The target was a maleylpyruvate isomerase N-terminal domain-containing protein from Micrococcales.

Target sequence: MTEHASQLCRQAQARLMHRVVQLTDKDIRSPSLLPDWTVGHVLTHLARNADAHSRRLSGALHGRDVPKYESGQEQRRNEIQEGSTRSAREIIADLNVSMSHLEEIFTQCTSSRVA

Starting antibody Fv, numbered sequentially along each chain: VH: QVQLQQSDAELVKPGASVKISCKASGYTYTKDESHWAKQKPEQGLEWIGYINPDLYLLKYNEKFKGKATLTADKSSSTAYMQLNSLTSEDSAVYFCKRAYLDHWGQGTTLTVSS VL: DIQMTQSPASLSVSVGETVTITCRASENIIALIAWYQQKQGKSPQLLVYAAKNLDDGVPSRFSGSGSGTQYSLKINSLQSEDFGSYYCQHQLGGRWTFGGGTRLEIK

A model of the two together, with the target as the first chain:
């Protein structure tokens, strides 16, 4: 099951990044389908969600109980708002790194359980 | 205007240890991940590893396990790399880089001489 | 551990020529590849990210392409300031591996 989850995450990363790497600064400032959010907000939110999952999984591997966000809903809102103002290059890099971490954590879960 | 400032060049004897620092300034986004690379004179770049203290992730290139130890201090936005049991093969320029930004530190030259 | 095989290792060319540098990854890296230029004694400078996107300020004579395991950096109409070393780098899975580099010398 963990190996299937890692494969699904890698497939999802590939599918998303194929579309995202083509976005320009103009594109990320464009309105999204979500009210009051630009494409930059959506992509930043996805990156922070990936980090939240990675943090919880990594904490579980190391016997820690860590929160999804370190300080709560206002910090989450501020992080998304601040992140949405970055360049396309920065947002693409953020999403790539965040999703790569999540895939890496799934791999560590597989290795830890086998050991 | 993000800056990555690395510690000064080091001249050390074989067998010693050294700790290289990399401090970020001007960076307002709080997500930290620091990568390190080695470059011997007239040679290519070699990835050493990364540390992400927010996600509890630490990974080394297998070649550098036991040689390098990566740590970070989030409160000062500083990443560290300690190199142990130095030999002449460790003489190189060492770079730090933040994963979210494509900035590289200026490099730290380490010279291990007998 | 993903290996990056970069070629050629060195190249001597004249101003105005077109140069292509290639990198082959040992497995699919889903376009998560960057290209850097490095001048003697300096830090690497980003040219291309995510296989084909030019960094700000990079001249349009540079272009990146490729997918899967095969990627290229092309320099059209080479200028004298383009000499130096070039490296590819993958970023998949938090793991970074650099290609062996290409030393570009101007005749």
């Amino acid at each position: 099951m963990t190996e299937h989850a890692s494969q699904l995450c890698r497939q999802a990363q590939a599918r998303l990044m194929h579309r995202v790497v083509q976005l320009t600064d103009k594109d990320i400032r464009s309105p999204s389908l979500l009210p009051d959010w630009t494409v930059g907000h959506v992509l930043t939110h996805l990156a922070r969600n990936a980090d939240a999952h990675s943090r919880r999984l990594s904490g579980a591997l190391h016997g820690r109980d860590v929160p999804k966000y370190e300080s709560g809903q206002e910090q989450r809102r501020n992080e998304i708002q601040e992140g949405s103002t970055r360049s396309a290059r920065e947002i693409i890099a953020d999403l790539n790194v965040s999703m790569s971490h999540l895939e890496e954590i799934f791999t560590q879960c597989t290795s830890s359980r086998v050991a | 205007q993000v800056q990555l400032q690395q510690s000064d060049a080091e001249l050390v004897k074989p067998g010693a240890s050294v700790k290289i620092s990399c401090k970020a300034s001007g960076y307002t986004y709080t997500k930290d991940e620091s990568h390190w690379a080695k470059q011997k004179p007239e040679q290519g770049l070699e990835w050493i590893g990364y540390i992400n203290p927010d996600l509890y992730l630490l990974k080394y290139n297998e070649k550098f396990k036991g040689k390098a130890t990566l740590t970070a201090d989030k409160s000062s936005s500083t990443a560290y790399m300690q190199l142990n049991s130095l030999t002449s093969e460790d003489s190189a320029v060492y770079f730090c880089k933040r994963a979210y930004l494509d900035h590289w530190g200026q490099g730290t030259t380490l010279t291990v001489s007998s | 551990d993903i290996q990056m095989t970069q070629s050629p290792a060195s190249l001597s060319v004249s101003v105005g020529e077109t140069v292509t540098i290639t990198c082959r990854a040992s497995e699919n890296i889903i376009a998560l590849i960057a290209w850097y230029q490095q001048k003697q004694g300096k830090s690497p400078q980003l040219l291309v990210y995510a296989a084909k996107n030019l960094d700000d300020g990079v001249p349009s004579r540079f272009s990146g392409s490729g997918s899967g395991t095969q990627y290229s950096l092309k320099i059209n109409s080479l200028q004298s300031e383009d000499f130096g070393s070039y490296y590819c780098q993958h970023q998949l899975g938090g793991r970074w591996t650099f290609g062996g580099g290409t030393r570009l010398e101007i005749k």

All structures and effects on binding described here were computed, not measured.

Heavy K31V/L55I/Y56V reduced predicted binding relative to the starting design. Heavy V31 no longer lay near the like charges of target R48 and R55, but made no steady contact. In CDR-H2, I55 lost the leucine's contact with target D51, and V56 touched target H62 where tyrosine had covered R55, R64 and V66. The lost packing probably outweighed any relief from repulsion.

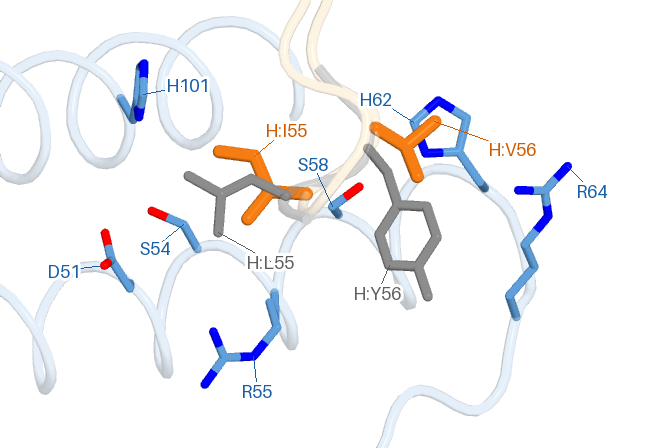
Heavy L55I/Y56V beside target S54, R55, S58, H62, R64 and H101, with old side chains gray, new ones orange and target residues blue. In every panel, a dashed line is a polar contact in that particular model; the description keeps to bonds found in a majority of the models.

With heavy K59R/Y100E and light D55Y, predicted affinity decreased. Heavy R59 preserved the salt bridge to target E104. In CDR-H3, however, E100 replaced packing on target D94 and V97 with a negative charge beside D94, while light Y55 gave up the salt bridge to target R89. Either electrostatic change could explain the decline.

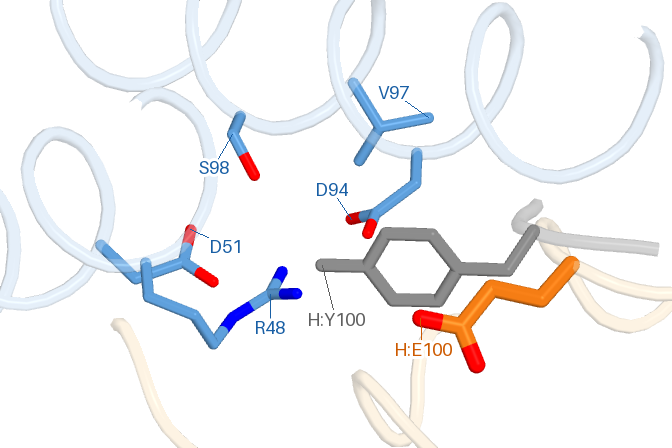
Heavy Y100E near target D94, V97 and S98.

Heavy E33D with light N53K was predicted to bind better and became the current lead. The shorter heavy D33, in CDR-H1, still packed against target H101 and hydrogen-bonded to it. In CDR-L2, light K53 bonded to the backbone of target L23, whereas asparagine had bonded to that of V21. The pose shifted, bringing heavy L57 against target E104 and letting heavy Y56 hydrogen-bond to target R64. The gain could not be assigned to either mutation alone.

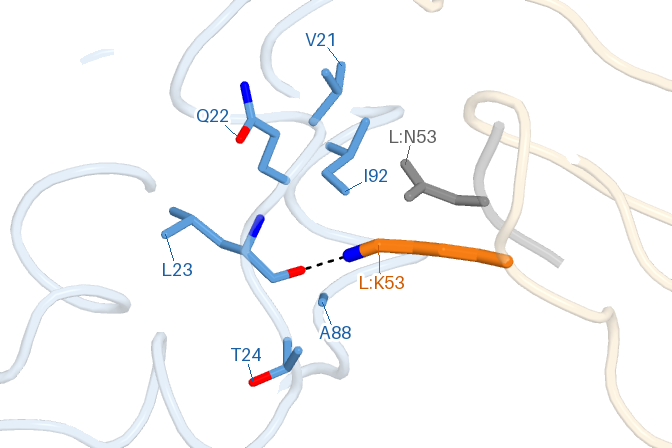
Light N53K beside target V21, Q22, L23 and T24.

The modelled interaction got much weaker with heavy D33W and light I30P/L32K. Tryptophan packed on target V97 and H101 but lost the hydrogen bond to the histidine. In CDR-L1, P30 retained only target A14, losing M17 and H18, and K32 retained only target N96, losing M17 and V21. The pose also moved, suggesting that a bulky ring at H101 or a charge beside the hydrophobic patch fitted poorly.

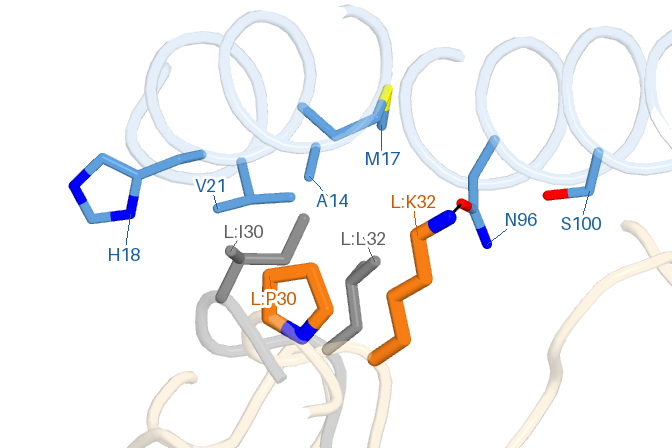
Light I30P/L32K facing target A14, M17, H18, V21 and N96.

Heavy L55Q/L101R with light L32M was a poorer predicted binder. Heavy Q55 kept the backbone hydrogen bond to target S58 but lost the leucine's packing on S54, R55 and I105, a plausible cost of the polar side chain. Heavy R101 traded packing on target R89 and A93 for a salt bridge to E90. Light M32 touched the same residues as leucine had.

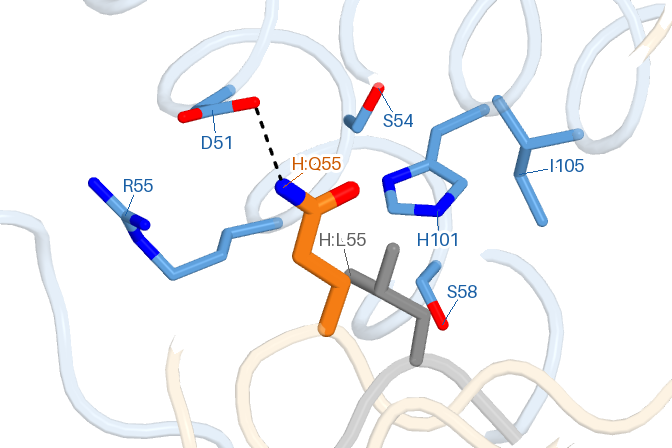
Heavy L55Q among target S54, R55, S58, H101 and I105.

Light I30P/G93A left predicted binding essentially unchanged. Light P30 touched target A14 and H18 but not M17, and A93 in CDR-L3, like the glycine, only grazed the target near S100. Proline was tolerated here, so the earlier large loss more likely involved heavy D33W or light L32K.

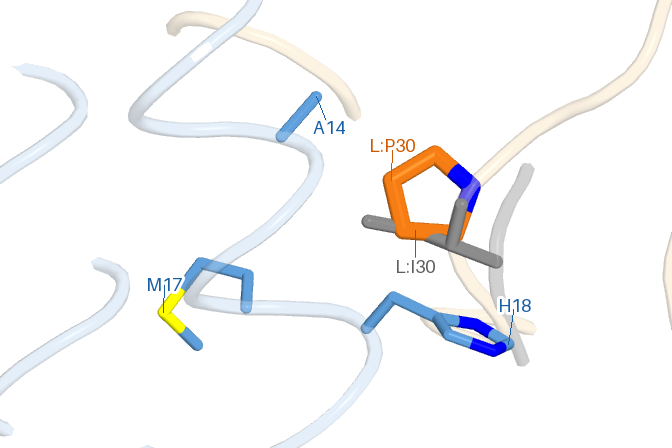
Light I30P next to target A14, M17 and H18.

Predicted affinity fell with heavy L57S and light G94Y. Heavy L57 had rested on target H101, E104 and I105, whereas serine only brushed H101. Light Y94 added packing on target S100 and E104 and a hydrogen bond to E104. These apparently failed to compensate, and neighboring heavy L55 also lost its backbone bond to target S58.

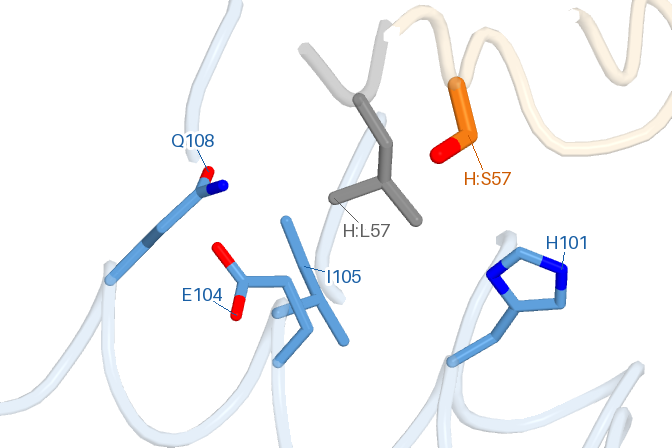
Heavy L57S opposite target H101, E104, I105 and Q108.

Heavy Y50F/L57N with light Y49F was predicted to bind far worse. Heavy N57 hydrogen-bonded to target H101 but, like serine, lost E104 and I105, again suggesting a need for hydrophobic bulk. Heavy F50 lost the tyrosine's faint contact with target H101 and E104, while framework residue light F49 still lay against target R89. Heavy Y56 also let go of target H62 and R64.

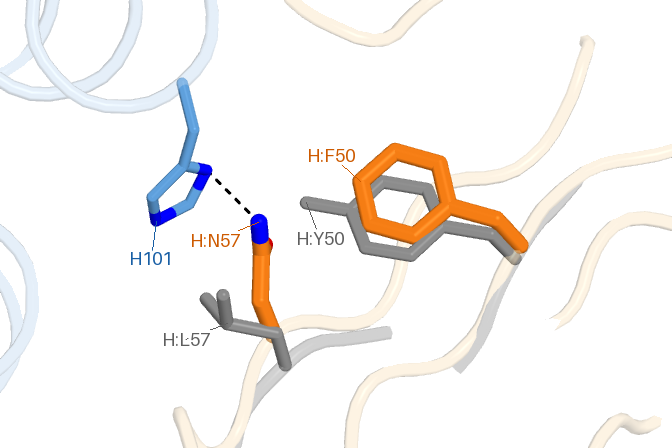
Heavy Y50F/L57N around target H101, with the old binder overlaid on the new pose.

Light I30V/K53R made no appreciable difference to predicted affinity. The smaller V30 lost contact with target M17, while R53 hydrogen-bonded to the backbone of both target V21 and L23. Either long, basic side chain seemed able to serve this stretch of backbone.

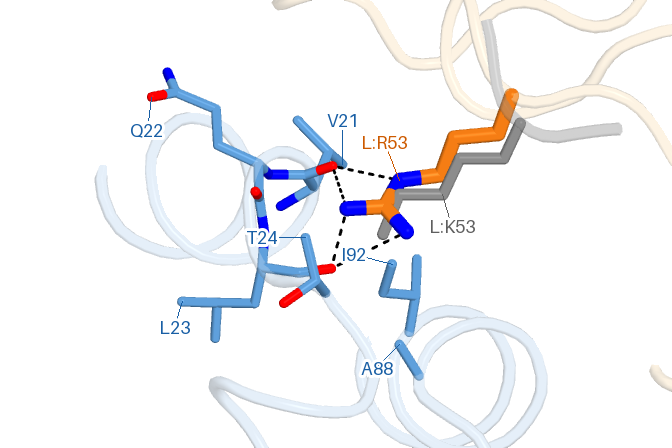
Light K53R alongside target V21, Q22, L23 and T24.

Heavy D33E/L55F greatly reduced predicted binding. Heavy E33 contacted target H101 as aspartate had, and F55 kept most of the leucine's contacts, exchanging target I105 for D51. The contacts did not explain so large a loss, although it was consistent with the earlier results favoring aspartate at heavy 33 and leucine at heavy 55.

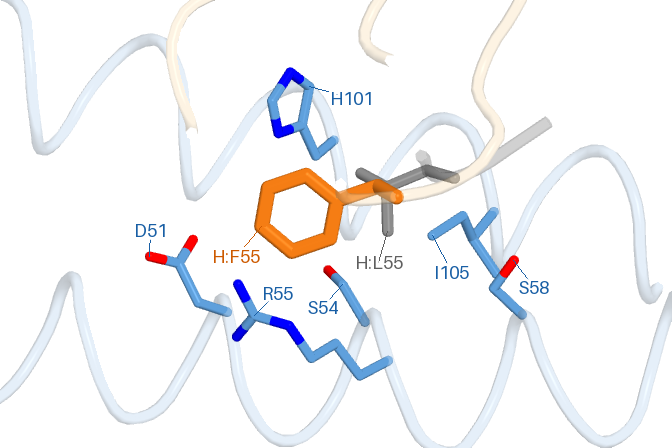
Heavy L55F amid target D51, S54, R55, S58, H101 and I105.

For heavy L101Y with light G94L, the modelled interaction stayed about as strong. Heavy Y101 lost the leucine's packing on target R89 and A93, and light L94 settled against target S100 and H101, where glycine had hardly touched the surface. The changes may have cancelled, or both may have mattered little.

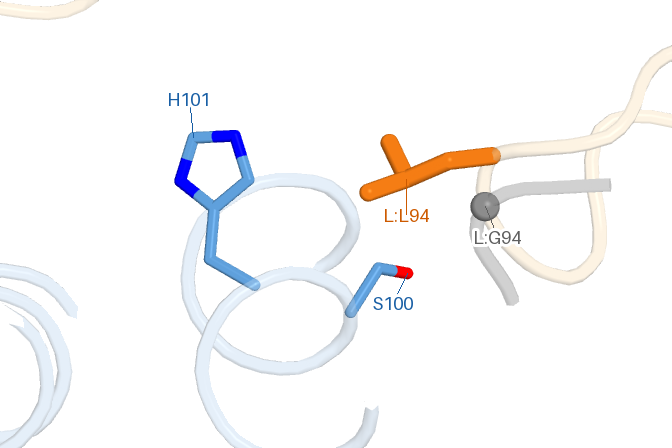
Light G94L beside target S100 and H101.

Light L32T/D55N was predicted to bind about as well as the current lead. Light T32 gave up target V21 and N96 and only skimmed M17, and N55 replaced the salt bridge to target R89 with a hydrogen bond. New interactions may have compensated, including a salt bridge from heavy D102 to target R89 and a hydrogen bond from heavy Y100 to target D94.

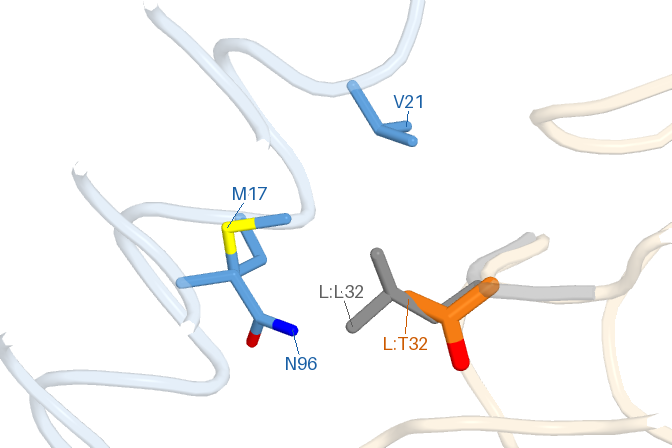
Light L32T facing target M17, V21 and N96.

Predicted binding was unchanged by heavy Y100R/L101T with light I30Y. In the current lead, heavy Y100 packed on target A93. Arginine instead formed salt bridges with target D51 and D94, packed on V97 and hydrogen-bonded to S98, but nearby target R48 may have offset this by repulsion. Heavy T101 made no steady contact, and light Y30 kept target A14 and H18 without M17.

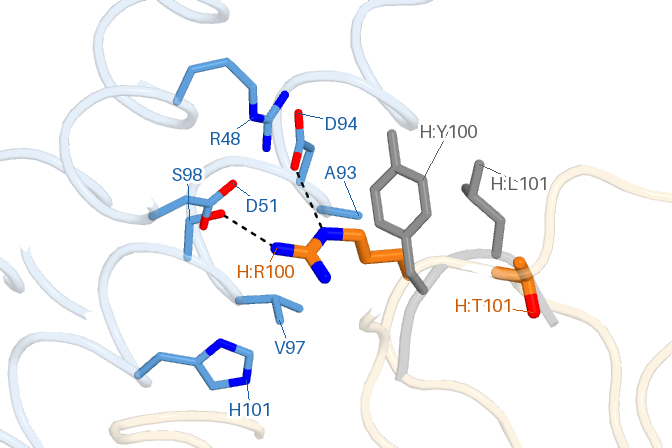
Heavy Y100R/L101T near target R48, D51, A93, D94, V97 and S98.

Pairing heavy Y100R with light Y49N also left predicted affinity about level. Arginine again engaged target D94, V97 and S98 while approaching R48, so its richer contacts brought no evident benefit in either variant. Light N49 still packed on target R89, suggesting that an aromatic ring was dispensable there.

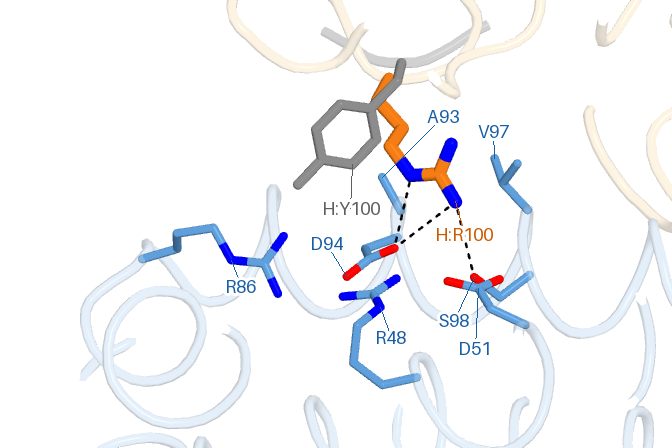
Heavy Y100R among target R48, D94, V97 and S98.

Heavy Y56D/Y100P/L101S increased predicted affinity and became the current lead. Heavy D56 formed a salt bridge with target R64, replacing the tyrosine's hydrogen bond to it and its packing on H62 and R64. Heavy P100 extended packing from target A93 to D94 and V97, without placing a charge in this mixed-charge region. Heavy S101 lost the leucine's contacts, and heavy Y50 came to rest on target H101. The salt bridge and the compact proline were both plausible contributors, but neither was tested alone.

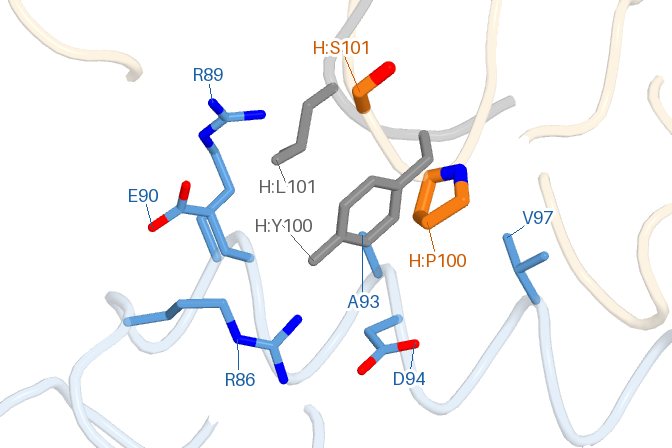
Heavy Y100P/L101S opposite target R89, E90, A93, D94 and V97.

This variant was the best overall, carrying heavy E33D/Y56D/Y100P/L101S and light N53K. It was predicted to bind far better than the starting design, with a confidently modelled interface.

Final sequence: VH: QVQLQQSDAELVKPGASVKISCKASGYTYTKDDSHWAKQKPEQGLEWIGYINPDLDLLKYNEKFKGKATLTADKSSSTAYMQLNSLTSEDSAVYFCKRAPSDHWGQGTTLTVSS VL: DIQMTQSPASLSVSVGETVTITCRASENIIALIAWYQQKQGKSPQLLVYAAKKLDDGVPSRFSGSGSGTQYSLKINSLQSEDFGSYYCQHQLGGRWTFGGGTRLEIK

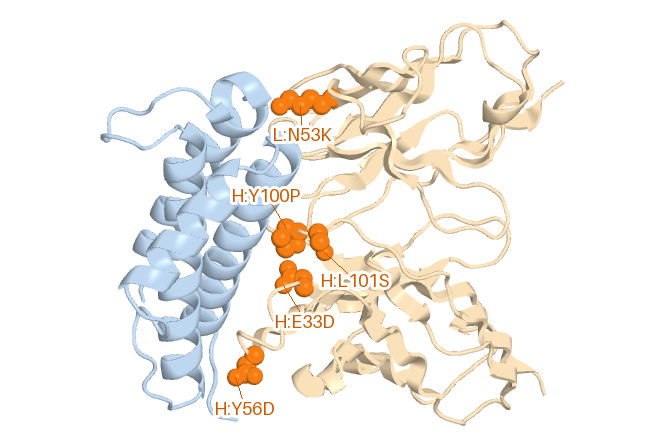
The final complex, with the target pale blue, the binder pale orange and side chains that differ from the start as orange spheres.

The predictions favored a close fit around target H101, with aspartate at heavy 33, tyrosine at heavy 50 and leucines at heavy 55 and 57 covering the surrounding helical surface. Around this center, they favored opposite charges: heavy D56 for target R64, heavy K59 for target E104 and light D55 for target R89, although asparagine was tolerated at light 55. The best design also placed a basic residue at light 53 by the backbone of target V21 and L23, and proline at heavy 100 against target A93, D94 and V97. Light I30 and L32 covered the patch around target M17, but light 30 accepted varied uncharged residues, and heavy 101 did not need to touch the target.

Because mutations were always tested in groups, the features to avoid were inferences. Poorer predicted binding accompanied larger residues at heavy 33, every replacement tried at heavy 55, small polar residues at heavy 57, an acid at heavy 100 beside target D94, lysine at light 32, and a tyrosine at light 55 that left target R89 unpaired.